# Tuning a helical minibinder against a bacterial sugar phosphate isomerase/epimerase

The target was a bacterial sugar phosphate isomerase/epimerase, possibly one domain of a larger protein. The site spanned a helical surface and neighboring loops, mixing nonpolar and charged side chains, and the binder was a 65-residue miniprotein. All structures and outcomes here were computed, and none was measured.

Target sequence: MEILCSYCSAAKRLDEGPLPAIERYRSERLRALWRRGAASGTPLHILSGQFGLLTTASPIPWYDHLLDAREVDAMAARVAQDLRVLGVTAVRYHTASPEEAPDTAPYLAVMRAACAEAGVELTVVELEGDPE

Starting binder: MTPLEKFYDILENASKNEALVYILIEIEKYILQGKYNEELKELIEAAKEVSEETYELFMEVYEEQ

Folding the sequences together gives this model.
Amino acid sequence: MEILCSYCSAAKRLDEGPLPAIERYRSERLRALWRRGAASGTPLHILSGQFGLLTTASPIPWYDHLLDAREVDAMAARVAQDLRVLGVTAVRYHTASPEEAPDTAPYLAVMRAACAEAGVELTVVELEGDPE
Amino acid sequence: MTPLEKFYDILENASKNEALVYILIEIEKYILQGKYNEELKELIEAAKEVSEETYELFMEVYEEQ
């Protein structure tokens, strides 16, 4: 199974109670990828710095956590397990450049380590435009 | 119980957010299976009850098929 994937967003809806991840994050980037995946029959997954690998429908609460470099190894192990359980064989990971958006660097490191551990093919696609 | 009947059951007996989670899962199942049928259209139309954005996105996708 091939998936599209991108990192989460710091901008979130404040609604009480859980929302689907795709609704929780206020991100035109994620919505554009969601639309593209729906049109091509490729599911979108979202890498959360708090929760690991989410589907678009995964119910999540509001939270405030930016993944940092010290968390990368533990999160990569978690995401590798998620990829194996899902039977994912290829990931197209869309990300802003870490040079222009340094906060994306730990997320990219997680994806690279997780895919390597799980034996999943990773294609990194650089985003154009707003990294949010 | 059909997915549409279950959606309205959840909306009536639980919460708007739980109903949104459920209907989103069901819509995406049809999409990923390539089932662009009347049942899918009815689910997308019902999603408007809980999310205008979800409705608009999937109706656009539906109409392009």

Binder helix 2 lay across target P20, W34 and A57, while binder helix 4 ran along target R31, W34, R35 and A38. Each variant was made from the running best and compared with it. Edits always refer to the binder.

## I31->L and L57->V

The first variant combined I31->L and L57->V, and it ranked better. In helix 2, I31 had rested against target A38, whereas leucine only grazed A38 and G41. In helix 4, valine kept the old leucine's contacts with target W34 and R35. Binder V61 also reached target A39, while binder L32 lost target T42.

The smaller valine may have let helix 4 settle more snugly, although neither edit could be credited alone. Both were carried into the running best.

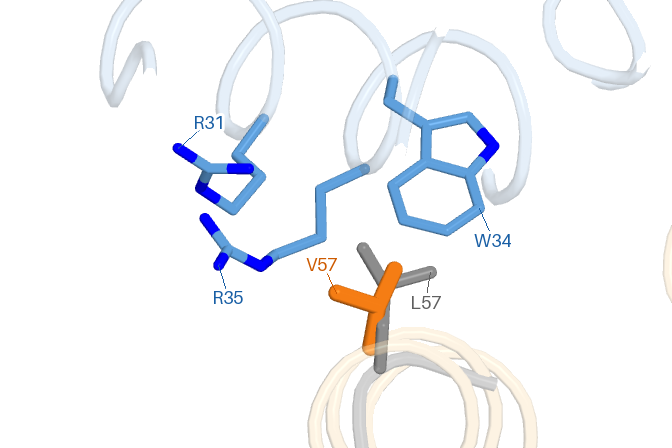
L57->V beside target R31, W34 and R35, with the old side chain in gray, the new one in orange and target residues in blue. Each close-up shows one of several predicted models, with close polar atoms joined by dashes; a bond that most other predictions lack is treated as absent in the text.

## V57->E

V57->E ranked far worse. Glutamate formed salt bridges with target R31 and R35, but gave up valine's contact with target W34 and sat near the like-charged binder E28. Binder E60 lost its own salt bridge to target R35, and binder L24 and V61 lost target A57 and A38, respectively. The new ion pairs apparently could not repay the charge repulsion and lost nonpolar packing.

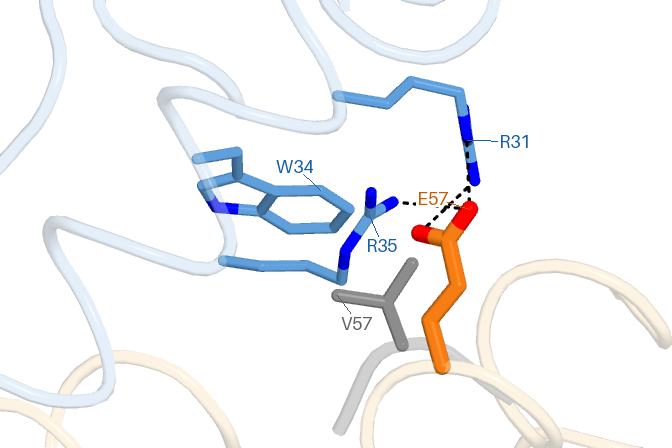
V57->E with target R31, W34 and R35.

## E53->D

With E53->D, the ranking was essentially unchanged. The shorter acid in helix 4 no longer lay against target R31, but it kept the salt bridge to that arginine and remained near the like-charged target E23. Side-chain length seemed to matter little while the charge was preserved. The running best kept E53.

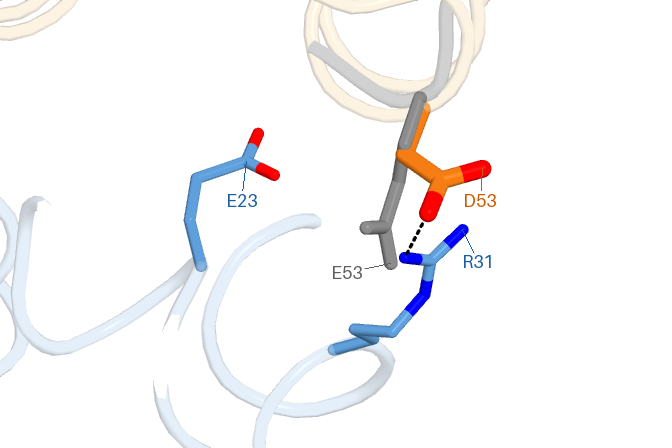
E53->D with target E23 and R31.

## L20->I

L20->I was computed to be strongly unfavorable. Leucine in helix 2 had touched target P20 and E23, whereas isoleucine reached only P20. These isomers are similarly hydrophobic, but isoleucine branches closer to the backbone, so the penalty probably reflected shape.

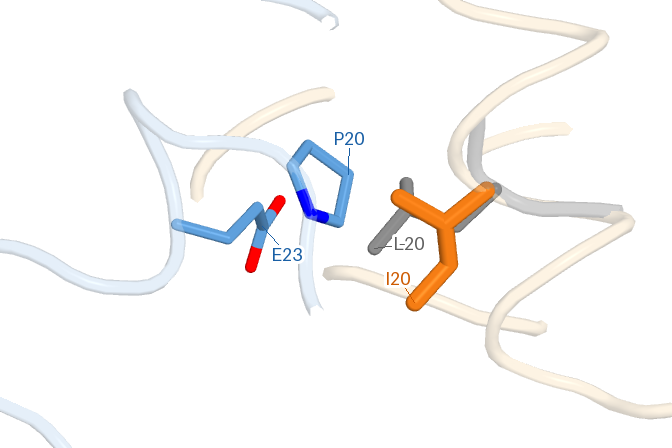
L20->I with target P20 and E23.

## L24->M and L32->I

The modelled interaction got weaker with L24->M and L32->I, both in helix 2. Methionine kept leucine's contacts with target P20 and A57 but lost W34, and I32 slipped away from target G41 and P43.

Neighbors shifted too. Binder N17 moved its hydrogen bond from the target P18 backbone to target D15, binder I25 left target A57, and binder E28 lost its hydrogen bond to target W34. Loosening around the tryptophan was a plausible cause, though the edits were not separated.

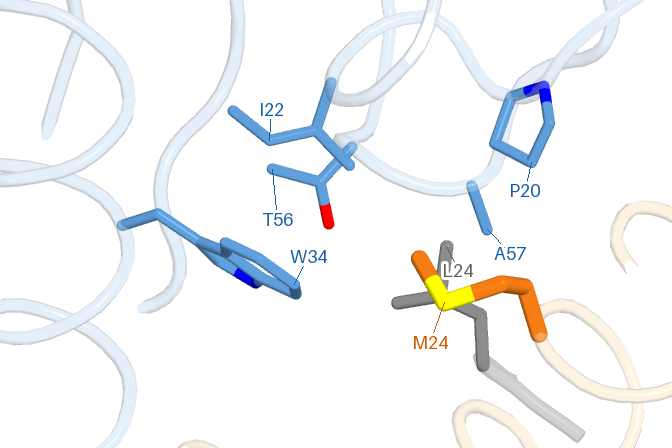
L24->M with target P20, I22, W34, T56 and A57.

## E28->A

E28->A ranked far worse, and the binder could no longer be placed reliably. From helix 2, glutamate had hydrogen-bonded to target W34 and T56. A carboxylate can accept hydrogen bonds from an indole NH and a hydroxyl, which alanine's methyl group cannot do. This single edit suggested that E28 anchored the binder.

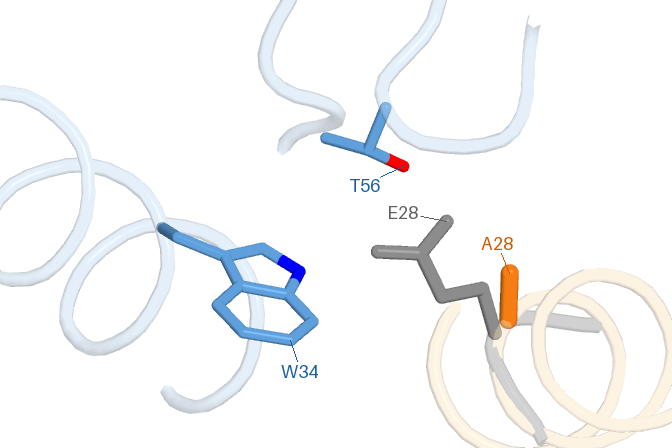
E28->A, laid onto the earlier design's pose, with target W34 and T56.

## E28->L and V57->L

Pairing E28->L with V57->L was computed to be highly unfavorable, and the binder's position was again uncertain. Leucine at 57 had contacted target W34 and R35 in the starting design, making position 28 the likelier source of trouble. There, leucine offered roughly glutamate's bulk but no way to hydrogen-bond to target W34 or T56.

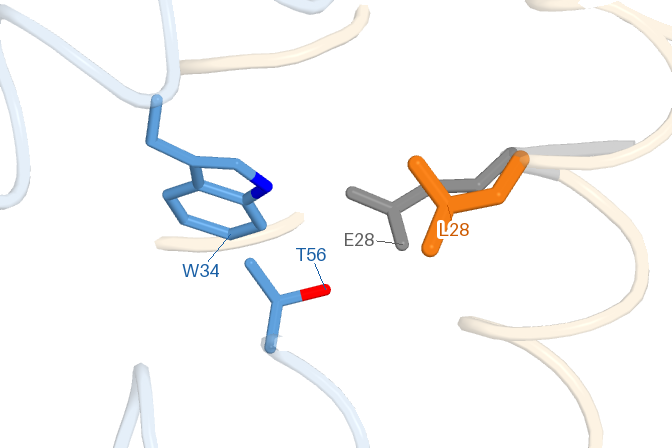
E28->L, laid onto the earlier design's pose, with target W34 and T56.

## V57->F

V57->F ranked worse. Like valine, phenylalanine lay against target W34 and R35. Binder L32 regained target T42, but binder V61 lost target A39, reversing the shifts seen in the first variant. A bulky side chain at 57 may have held the end of helix 4 away from the target.

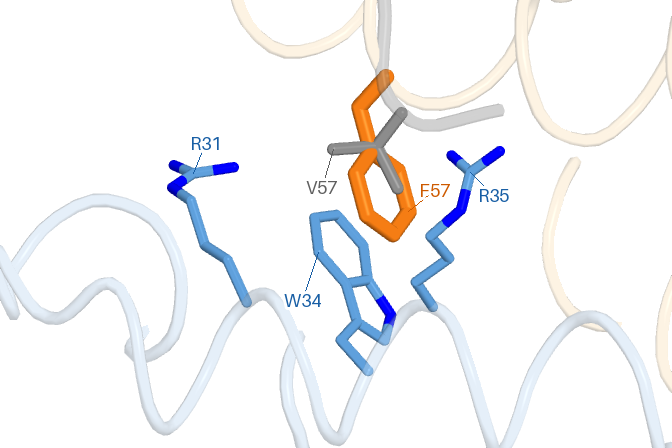
V57->F with target R31, W34 and R35.

## L24->I

With L24->I, the modelled interaction got stronger. Isoleucine touched the same target residues as leucine, namely P20, W34 and A57, so the contacts alone did not explain the gain. Its branching may have fitted this nonpolar hollow more closely. The edit joined L31 and V57 in the running best.

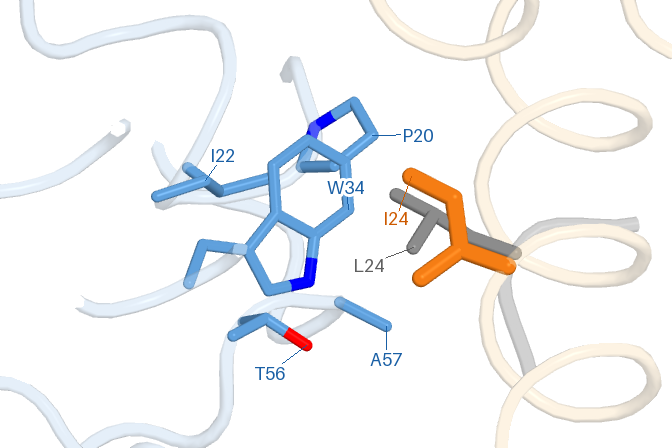
L24->I with target P20, I22, W34, T56 and A57.

## E28->A and F58->D

The variant carrying E28->A and F58->D ranked far worse and yielded no dependable placement. It removed the glutamate that hydrogen-bonded to target W34 and T56, and put a charge where phenylalanine in helix 4 had leaned on W34. Because E28->A had been so damaging alone, the cost of D58 remained unknown.

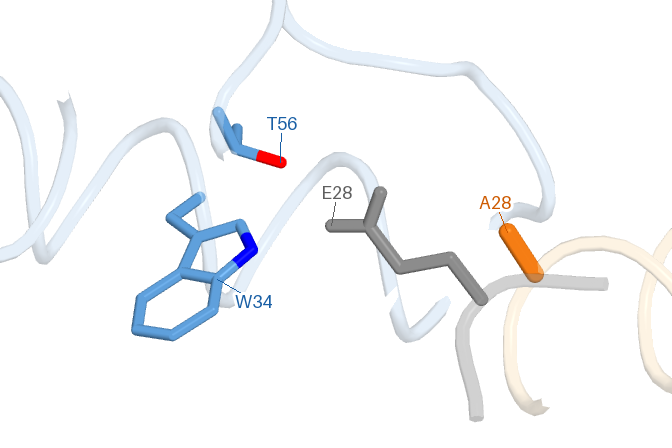
E28->A, laid onto the earlier design's pose, with target W34 and T56.

## L20->D

L20->D made the modelled interaction much weaker. The binder adopted a different pose, in which aspartate had no lasting contact with the target. Leucine had covered target P20 and E23, and a short acid was presumably ill suited both to the nonpolar proline ring and to the neighboring negative charge.

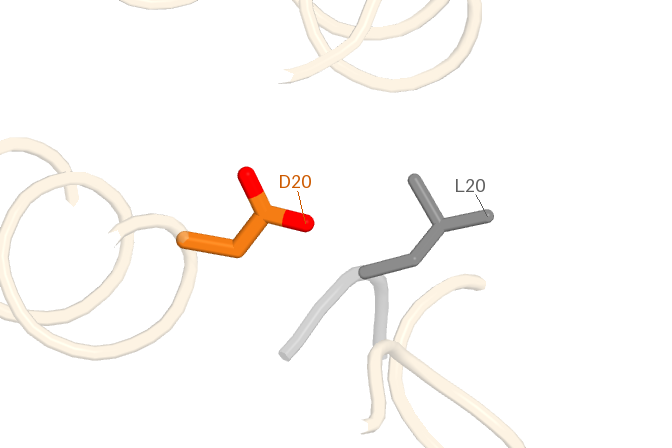
L20->D, with the old binder laid onto the new pose and no target residue close enough to draw.

## T54->Y and Q65->M

Together, T54->Y and Q65->M were computed to be very unfavorable, leaving the binder's placement unresolved. T54 in helix 4 had hydrogen-bonded to target E23 and touched W34, whereas the terminal Q65 had only brushed target A39. Crowding by the large tyrosine was the likelier explanation, although the pair did not isolate it.

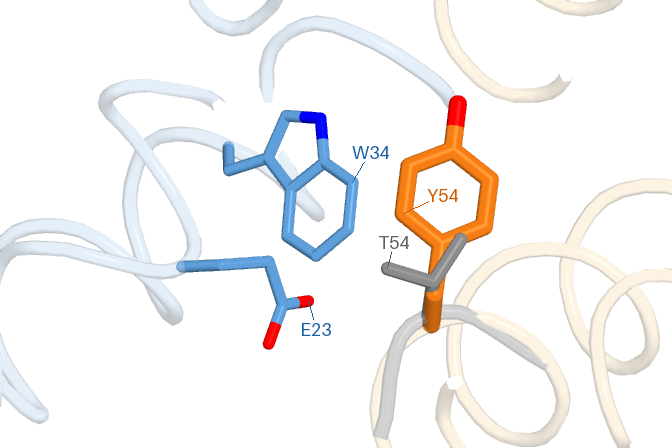
T54->Y with target E23 and W34.

## I25->M and L32->I

I25->M with L32->I ranked about level with the running best. Methionine preserved the contact with target A57, while I32 kept target P43 but lost G41 and T42. Binder V21 gained target A57 and binder L31 settled onto target A38, perhaps compensating. Neither edit was kept, but the result hinted that M24 had been the larger problem in the earlier pairing with I32.

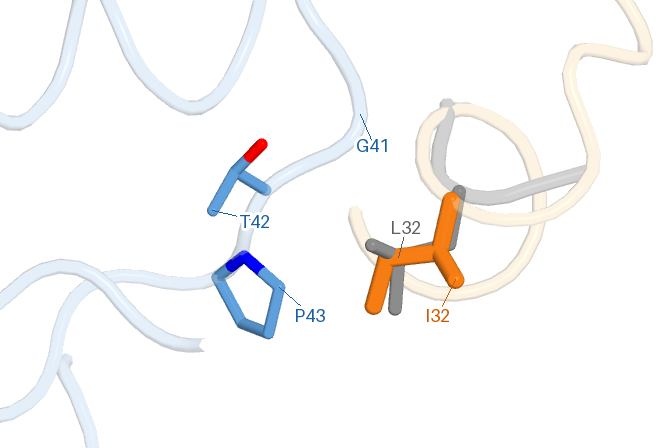
L32->I with target G41, T42 and P43.

## K35->I

K35->I made no appreciable difference to the modelled interaction. Neither lysine nor isoleucine at this binder loop position made steady contact with the target, so the added hydrophobicity had nothing to work against. K35 stayed.

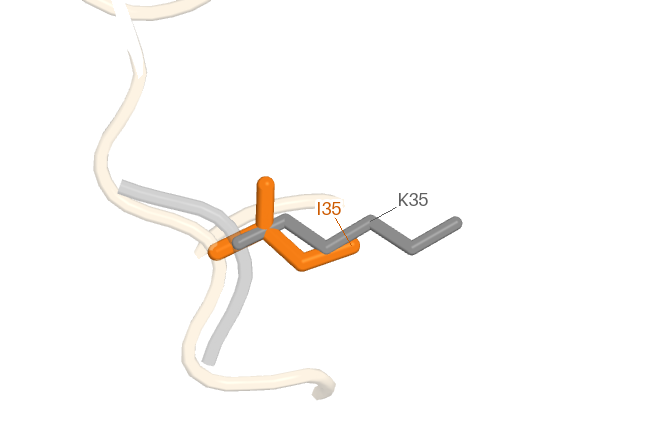
K35->I, with no target residue close enough to draw.

## E52->K and V61->Y

The combination of E52->K and V61->Y, both in helix 4, ranked far worse. Position 52 stayed clear of the target before and after. Tyrosine retained valine's contacts with target A38 and A39 and added a hydrogen bond to the A38 backbone.

The contacts did not account for the drop. The ring may have been too large for this alanine surface, or the charge reversal may have acted indirectly.

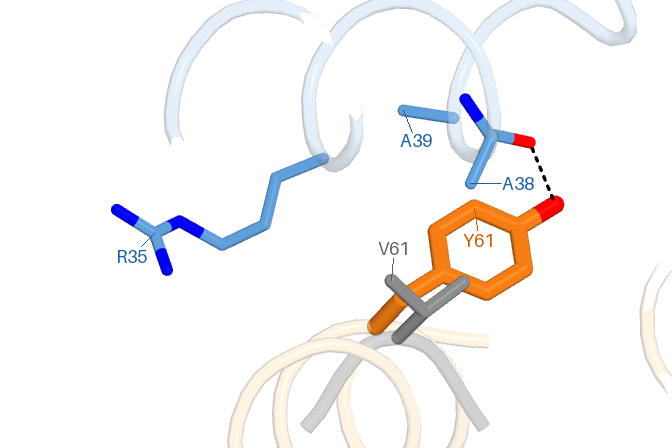
V61->Y with target R35, A38 and A39.

## L20->Y and V61->M

The modelled interaction became far weaker with L20->Y and V61->M. Tyrosine kept target P20 and E23, reached L19 and added a hydrogen bond to E23. Methionine left target A38 and A39 for W34 and R35.

Meanwhile, binder I24 and T54 lost target W34, and binder S51 lost its hydrogen bond to target E23. One or both larger side chains seemed to have gained local contacts at the expense of the central fit.

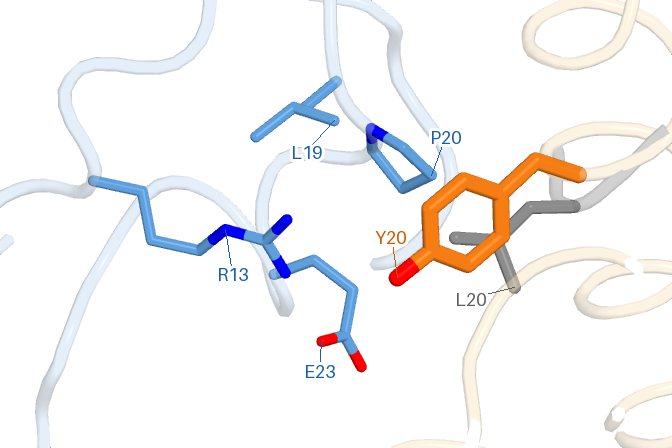
L20->Y with target R13, L19, P20 and E23.

## N17->W and L31->K

N17->W with L31->K, both in helix 2, was computed to be strongly unfavorable. Tryptophan gave up asparagine's hydrogen bond to the target P18 backbone, spread over target R13, D15, L19, P20 and E23, and hydrogen-bonded to D15. Lysine merely skimmed target A38.

Although binder E53 gained a salt bridge to target R35, binder E28 lost its hydrogen bonds to target W34 and T56, and binder I24 lost W34. Whichever edit was responsible, broader contact at the edge apparently could not replace these central interactions.

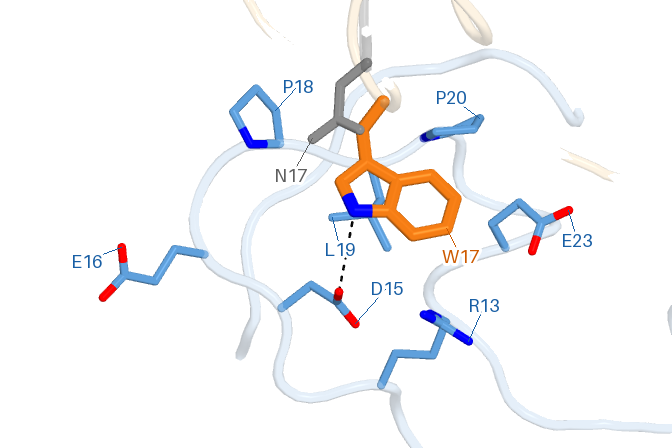
N17->W with target R13, D15, E16, P18, L19, P20 and E23.

## T54->N

T54->N ranked far worse. Asparagine, like threonine, hydrogen-bonded to target E23 and touched W34, yet binder I24 lost its contact with that tryptophan. Threonine's compact, branched shape may have supported the surrounding packing in a way that another polar residue could not.

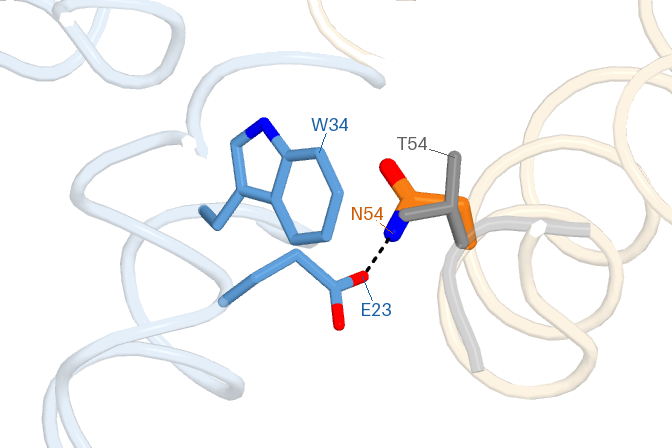
T54->N with target E23 and W34.

## The resulting design

The overall best carried L24->I, I31->L and L57->V. It ranked far better than the start, and its interface was predicted with confidence.

Final binder: MTPLEKFYDILENASKNEALVYIIIEIEKYLLQGKYNEELKELIEAAKEVSEETYEVFMEVYEEQ

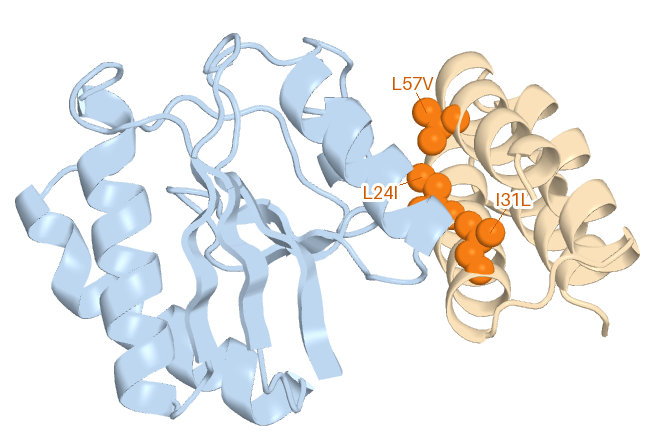
The final complex, with the target in pale blue, the binder in pale orange and side chains that differ from the start as orange spheres.

## What the predictions favored for this target

The predictions favored a close fit around target W34. Binder E28 supplied hydrogen bonds to it and to target T56, while binder I24, T54, V57 and F58 surrounded the ring. Compact, branched side chains did best at 24, 54 and 57, and threonine at 54 also hydrogen-bonded to target E23. Binder position 20 favored leucine against target P20 and E23.

Farther out, the best model kept binder N17 at the target P18 backbone, binder V61 against target A38 and A39, and binder acids at 53 and 60 facing target R31 and R35. Binder positions 25, 32, 35 and 53 tolerated the substitutions in the neutral variants.

The predictions argued against removing the carboxylate at binder position 28, putting an acid at 20 or 57, or placing an aromatic ring at 57. Variants with larger residues at 17, 20, 54 or 61 also fared poorly, mostly alongside another edit. Extra salt bridges and peripheral contacts brought no predicted net gain when the fit around target W34 was disturbed.